# A minibinder against a GNAT-family acetyltransferase

The target is an acetyltransferase of the GNAT family from Rhodobacterales. Its binding site is built largely from loops, with contributions from helices and a strand, and mixes nonpolar side chains with charged residues and exposed backbone.

Target sequence: MIPSLTTDRLHLVPPSLAHLPAERAFFASERSSFVGGPAPRHKAWRVIALHLGHWQILGFGMWAAIERDTGTPVGLVGLWGPEPWPMPELAYHLYEGAEGCGYATEAGRAVLNFARDRLGMTELASMIDPANAASQSVARRLGAQNTGTEFRADPEGKPVEIWRHDLTGERP

Starting minibinder, 69 residues: GFNMKLPSVKRPKTEEEFDARRKEYESMKAELEEALAKTTDPEKRNMIQAKINYLNYLLAQNERFRAKR

Computed backbone of the complex, before any changes:
Amino acid sequence: MIPSLTTDRLHLVPPSLAHLPAERAFFASERSSFVGGPAPRHKAWRVIALHLGHWQILGFGMWAAIERDTGTPVGLVGLWGPEPWPMPELAYHLYEGAEGCGYATEAGRAVLNFARDRLGMTELASMIDPANAASQSVARRLGAQNTGTEFRADPEGKPVEIWRHDLTGERP
Amino acid sequence: GFNMKLPSVKRPKTEEEFDARRKEYESMKAELEEALAKTTDPEKRNMIQAKINYLNYLLAQNERFRAKR
Repeated sequence: MIPSLTTDRLHLVPPSLAHLPAERAFFASERSSFVGGPAPRHKAWRVIALHLGHWQILGFGMWAAIERDTGTPVGLVGLWGPEPWPMPELAYHLYEGAEGCGYATEAGRAVLNFARDRLGMTELASMIDPANAASQSVARRLGAQNTGTEFRADPEGKPVEIWRHDLTGERP
Repeated sequence: GFNMKLPSVKRPKTEEEFDARRKEYESMKAELEEALAKTTDPEKRNMIQAKINYLNYLLAQNERFRAKR
């Protein structure tokens, strides 16, 4: 059973095929360049299945973020820790029109609280391409620090930098 | 609910350190499994199960890092 989370403006719900059209549009666009896109039409279905599988295997994963007032999907946000990740990361991607509204920070804070309070995690990563200024800004707003350490999920792929969220403190 | 914080993520380097980490996680998991058997509230059961699932992940990671050394 995948738990749901609620923030001021968002419901974070289990991913499902209801979210496929938005995910398909995302992977068809250049906006997906930092997460392995653009990609063929069939990619989005496999991504949804992959995230549900991640939940089944590990007991944590990504949520679909839904705007409460409109029911509009705004992206995926959550915990991502497949092999060979050295630890789980806070990860997200936002759909067209959802950027610049503070949704990634808002959802990310709820995910950090879930990781600390429900799972007992003491730290999380974010794996951020140095060229991805928007993700760096979100990480900074959430209190993460760039470790300067590189990570490559694929030996032949581009490196990303490991940012660290410290979850050992008491809730602010 | 259970206010159980997991140990530091300081990475073990020796067989003894890997074994100690495994035993620590297994001990925490055994306590949570006992608590789960005594808990009927669905929301509390879900929280306990989530922690058990994360401990299983940590046990698997500990073995993966041991194998790579």

All structures here are computed, so every effect on binding is a prediction and not a measurement.

The binder initially meets the site mainly through helix 2, from Lys51 to Phe65, while Leu6 and Val9 reach it from the N-terminal loop. Each candidate is made from, and compared with, the best design so far, called the reference.

## Helix 2 and the N-terminal loop

Y54W ranks worse than the starting design. The binder's Tyr54 rests against target Met121, whereas the tryptophan variant cannot be placed reliably on the target. The larger indole may not fit the space that the phenol occupies.

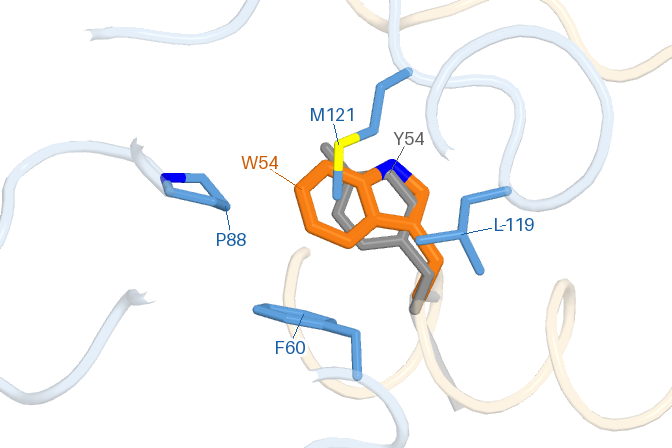
Y54W laid onto the reference pose, with the old side chain gray, the new one orange, and target Phe60, Pro88, Leu119 and Met121 blue. Dashes in these pictures mark polar contacts in a single prediction; a bond that most other predictions lack is treated as absent in the text.

L6Y is predicted to weaken binding. In the binder's loop, Leu6 lies against target Gly120; with tyrosine there, the model finds no convincing arrangement of the complex. A rigid ring may sit less easily than leucine against this stretch of backbone.

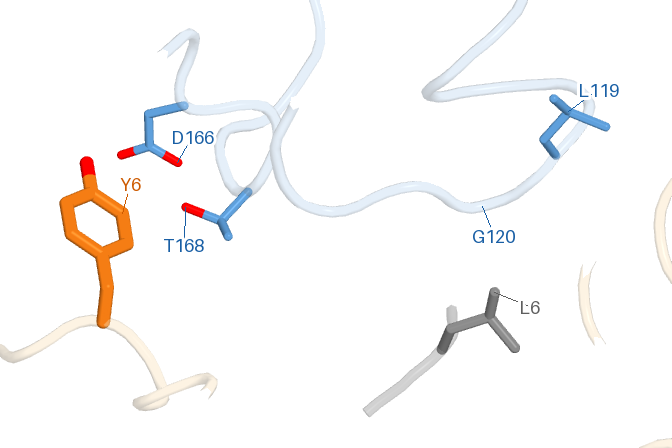
L6Y overlaid on the reference pose, near target Leu119, Gly120, Asp166 and Thr168.

R64Q underperforms in silico, leaving the starting design as the reference. The binder's Arg64 lies along target Glu83 and Pro84 and hydrogen-bonds to the backbone of Trp85. The variant's pose is uncertain, but glutamine plausibly lacks the reach for that bond, as well as a positive charge to complement the glutamate.

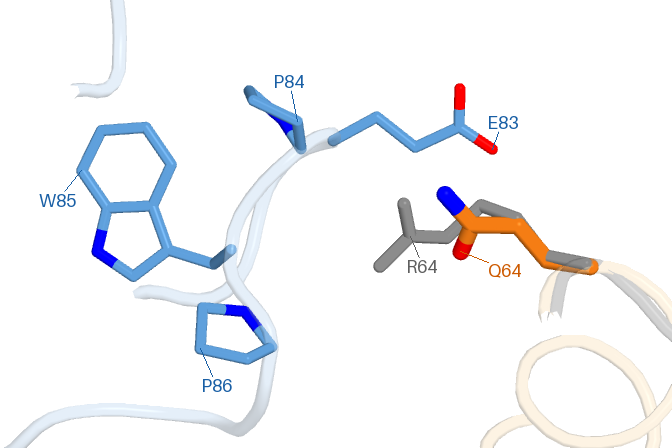
R64Q overlaid on the reference pose, beside target Glu83, Pro84, Trp85 and Pro86.

## Along the face of helix 2

M4Q+M47E+A50M ranks better and becomes the reference. Binder position 4 has no lasting target contact before or after. Where Met47 only grazes target Arg118, Glu47 forms a salt bridge with it, and where Ala50 scarcely reaches target Leu119, Met50 settles against Pro3, Phe114 and Leu119. Charge pairing and fuller nonpolar packing are both plausible benefits, but no single mutation can take the credit.

Elsewhere, binder Asn46 engages target Met1, and binder Tyr54 gains a backbone-to-backbone hydrogen bond with target Leu58. Binder Asn53 loses its packing with target Gly59, and binder Gln61 its bond to the backbone of target Pro86.

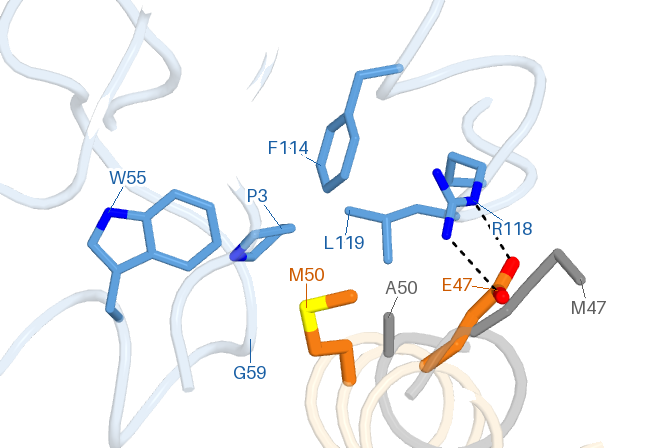
A50M and M47E with target Pro3, Trp55, Gly59, Phe114, Arg118 and Leu119.

N46Y is expected to be a much weaker binder than this reference. The binder's Asn46 touches target Met1 and hydrogen-bonds to its backbone, while the tyrosine variant has no dependable pose. A bulky ring may crowd the target's N terminus.

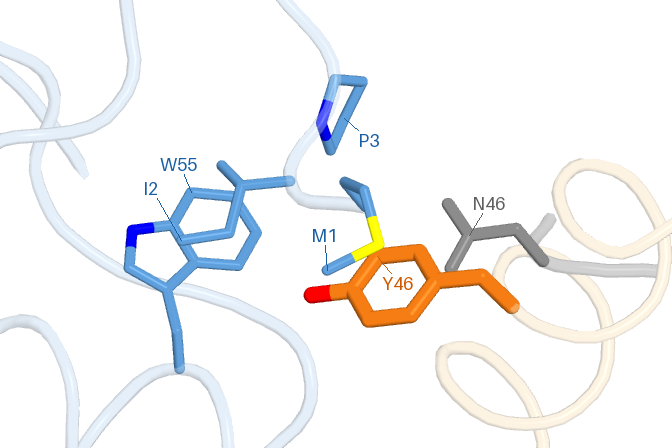
N46Y beside target Met1, Ile2, Pro3 and Trp55.

K51L is expected to hurt. In the reference, binder Lys51 only brushes target Arg118 and Leu119, and with leucine the binder's placement becomes uncertain. Such light contacts do not explain the result.

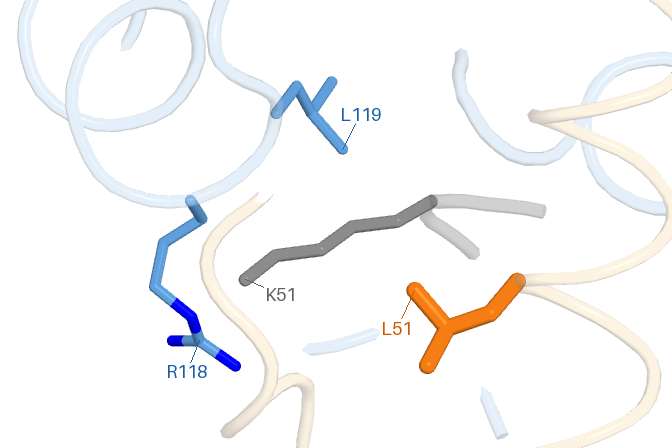
K51L next to target Arg118 and Leu119.

Q61W ranks worse, and the reference stands. The binder's Gln61 hydrogen-bonds to the backbone of target Trp85. No trustworthy pose emerges for tryptophan, whose rigid bulk is probably a poor substitute for a flexible amide against this proline-rich loop.

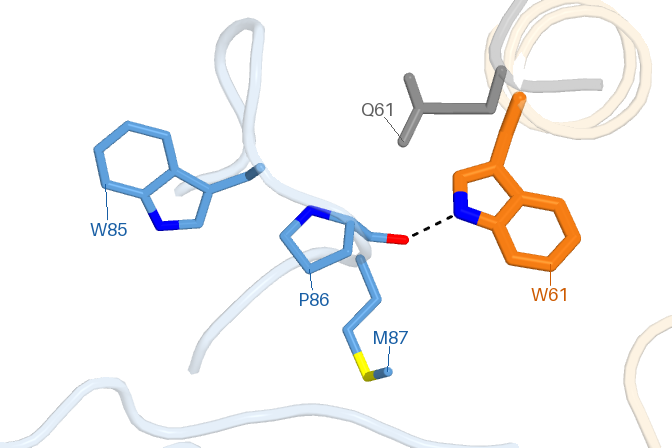
Q61W with target Trp85, Pro86 and Met87.

## The loop and the early turns of helix 2

L6K is predicted to strengthen binding and is carried forward. In the reference it replaces, binder Leu6 no longer holds a steady contact, whereas Lys6 lies against target Gly120 and Thr122. Binder Asn53 also regains its packing with target Gly59. Lysine may suit this edge because its methylene chain can rest on the surface while its charged tip stays hydrated.

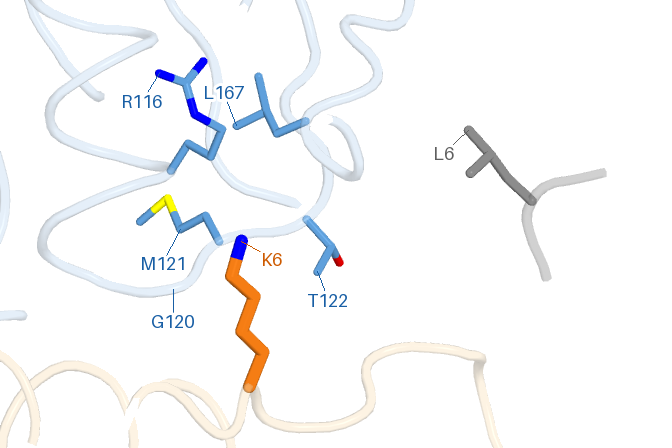
L6K, with the old binder laid onto the new pose, near target Arg116, Gly120, Met121, Thr122 and Leu167.

N46D outperforms the reference in silico by a wide margin and takes its place. Locally, contact shrinks: binder Asn46 packs and hydrogen-bonds with target Met1, while Asp46 merely skims target Arg118.

The gains appear at other binder positions. Lys6 bonds to the backbone of target Arg116, Lys51 bonds to that of target Asp117, and Met50 regains packing with target Leu119, although Tyr54 loses its packing with target Phe60. One reading is that releasing the target's N terminus and placing a negative charge near its Arg118 lets the binder seat more favorably.

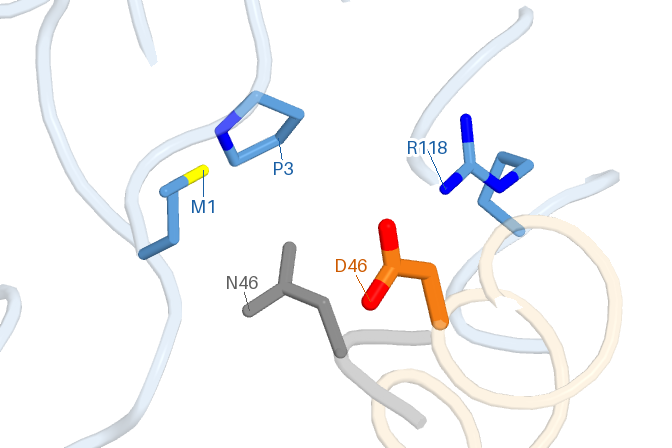
N46D with target Met1, Pro3 and Arg118.

K6L, a return to the starting residue, ranks far worse. Binder Lys6 bonds to the backbone of target Arg116 and lies against Gly120 and Thr122; Leu6 instead meets target Gln145 in a shifted pose. The binder's Lys51 and Asn53 lose their bonds to target Asp117 and Gly59, respectively, and its Tyr54 trades target Leu119 for Phe60. A new bond from binder Arg64 to the backbone of target Pro84 apparently cannot compensate, suggesting that Lys6 helps hold the interface in register.

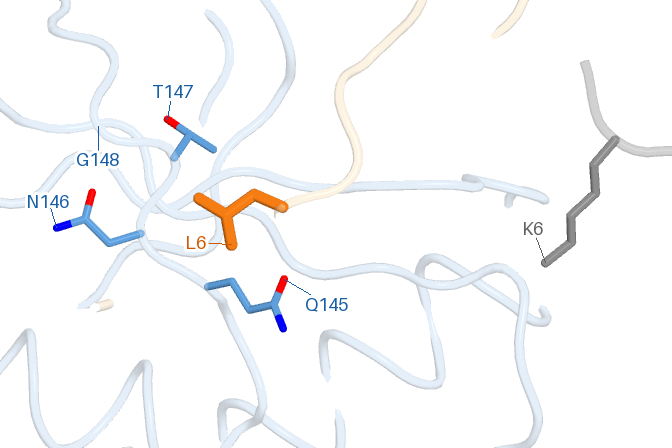
K6L, with the old binder laid onto the new pose, beside target Gln145, Asn146, Thr147 and Gly148.

K6T is expected to hurt severely. Binder Thr6 keeps none of the lysine's contacts and finds no steady partner, although binder Glu47 gains packing with target Arg118. Threonine can hydrogen-bond but is probably too short to span the gap, so polarity alone seems insufficient.

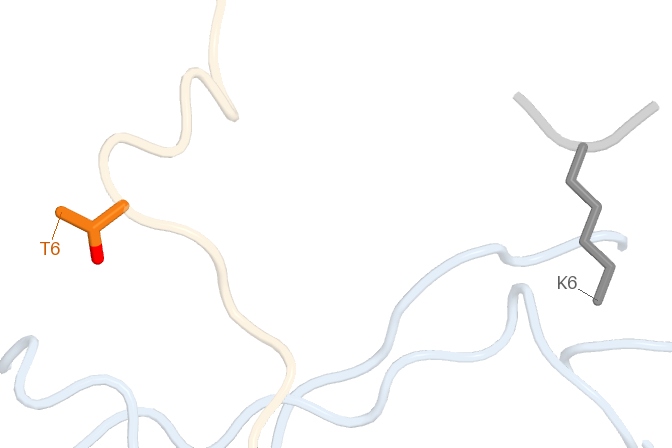
K6T, with the old binder laid onto the new pose and no target residue near enough to draw.

K51Q is predicted to weaken binding greatly. Binder Lys51 now hydrogen-bonds to the backbones of target Asp117 and Arg118, whereas Gln51 makes only glancing contact with Arg118 and Leu119. These target residues end a helix, where free carbonyls typically welcome a positive charge. That preference could also account for the earlier result with leucine.

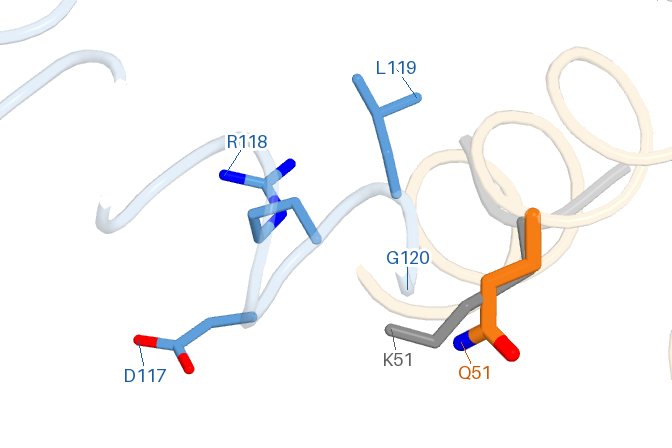
K51Q facing target Asp117, Arg118, Leu119 and Gly120.

P7L underperforms badly in silico. Binder Pro7 hardly touches target Gly120 and Thr122, and Leu7 adds only a faint contact with Leu119. However, neighboring Lys6 loses both its hydrogen bond and its packing. Proline restricts backbone rotation, so its likely role is to shape the loop that presents the lysine.

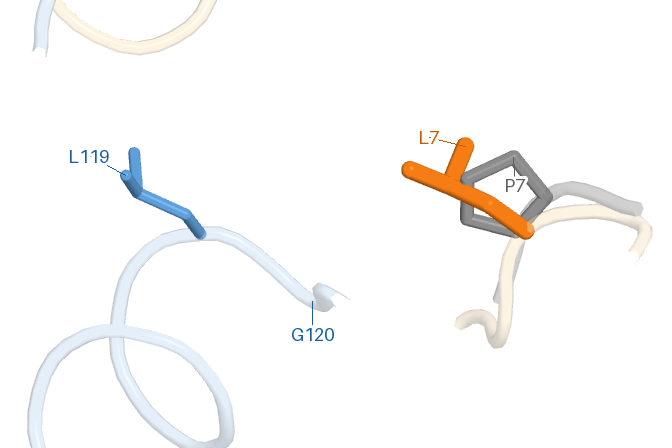
P7L near target Leu119 and Gly120.

## The helix face and its flanks

K6D+Y57E+Q61F ranks far worse. In the reference, binder Lys6 engages target Arg116, Gly120 and Thr122, binder Tyr57 nestles among target Leu58, Phe60 and Pro88, and binder Gln61 bonds to the backbone of target Pro86. The candidate has no credible pose. It reverses a charge, brings a carboxylate to a nonpolar patch and removes a hydrogen-bonding amide, but the cost of each mutation cannot be separated.

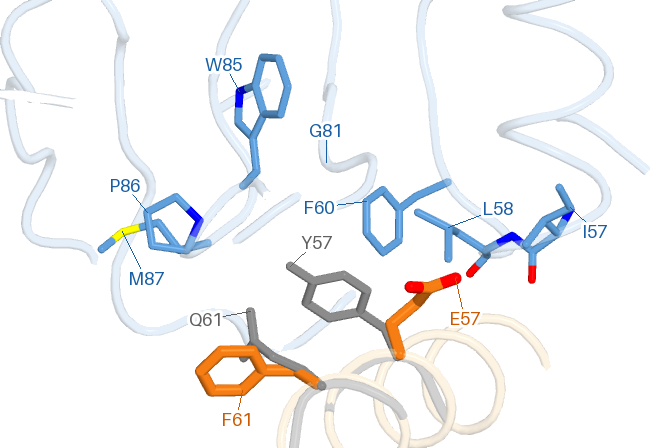
Q61F and Y57E overlaid on the reference pose, among target residues including Leu58, Phe60, Trp85 and Pro86.

E47Q ranks about level with the reference, which keeps its glutamate. By this stage binder Glu47 only grazes target Arg118, and Gln47 does the same. The charge behind the earlier salt bridge seems dispensable in this setting.

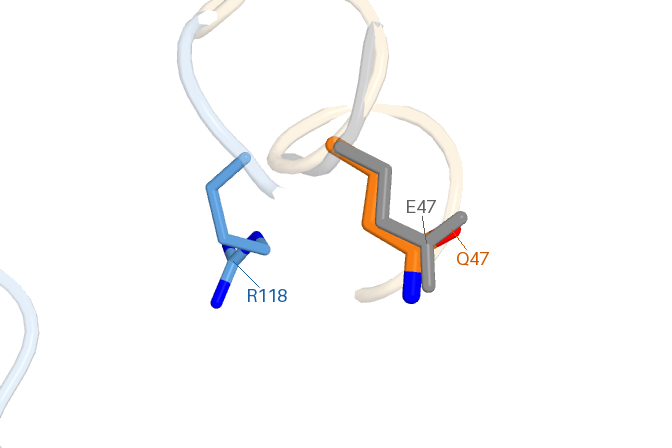
E47Q beside target Arg118.

N53V is expected to be a weaker binder and is not kept. Binder Asn53 both packs against target Gly59 and hydrogen-bonds to its backbone. Val53 retains the packing and adds target Leu119, but its side chain cannot make the bond. Binder Asp46 gains a salt bridge with target Arg118, while binder Lys6 slips off target Gly120. The lost interactions appear to matter more than the new ones.

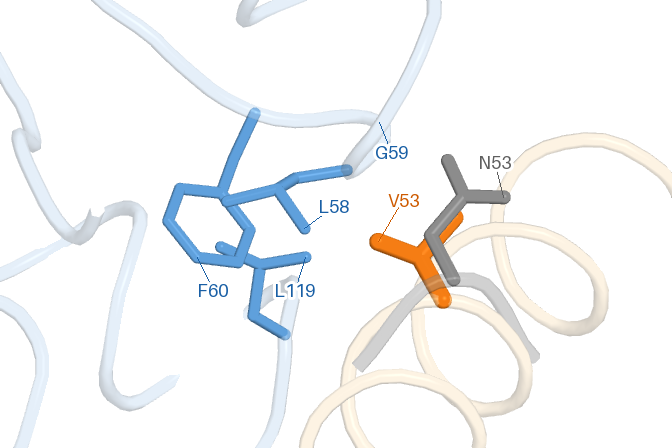
N53V with target Leu58, Gly59, Phe60 and Leu119.

## The interface as a whole

The best design carries M4Q+L6K+N46D+M47E+A50M. It ranks far better than the start, and its interface is predicted with confidence.

Final sequence: GFNQKKPSVKRPKTEEEFDARRKEYESMKAELEEALAKTTDPEKRDEIQMKINYLNYLLAQNERFRAKR

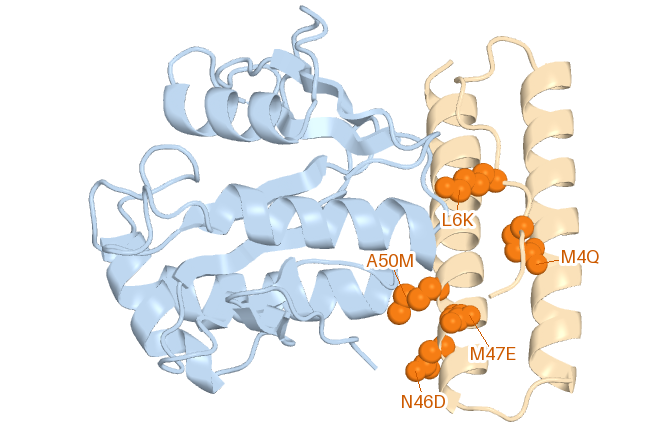
The final complex, with the target pale blue, the binder pale orange and side chains that differ from the start as orange spheres.

The predictions favor a binder with a nonpolar center. Its Met50 covers target Pro3, Phe114, Arg118 and Leu119, its Tyr54 meets target Leu119 through Met121, and its Tyr57 lies among target Leu58, Phe60 and Pro88, although positions 50 and 57 are never varied alone. Binder Val9 and Phe65, both untested, add packing with target Glu123 and Pro86, respectively.

Around that center, the models favor polar binder side chains that reach the target's backbone: lysines at 6 and 51, amides at 53 and 61, and arginine at 64. They also prefer proline at 7 and aspartate at 46, while 47 accepts glutamate or glutamine. They argue against aromatic rings at 6, 46 or 61, tryptophan at 54, shorter neutral replacements for the basic side chains, and trading a hydrogen bond to the target's backbone for extra nonpolar contact.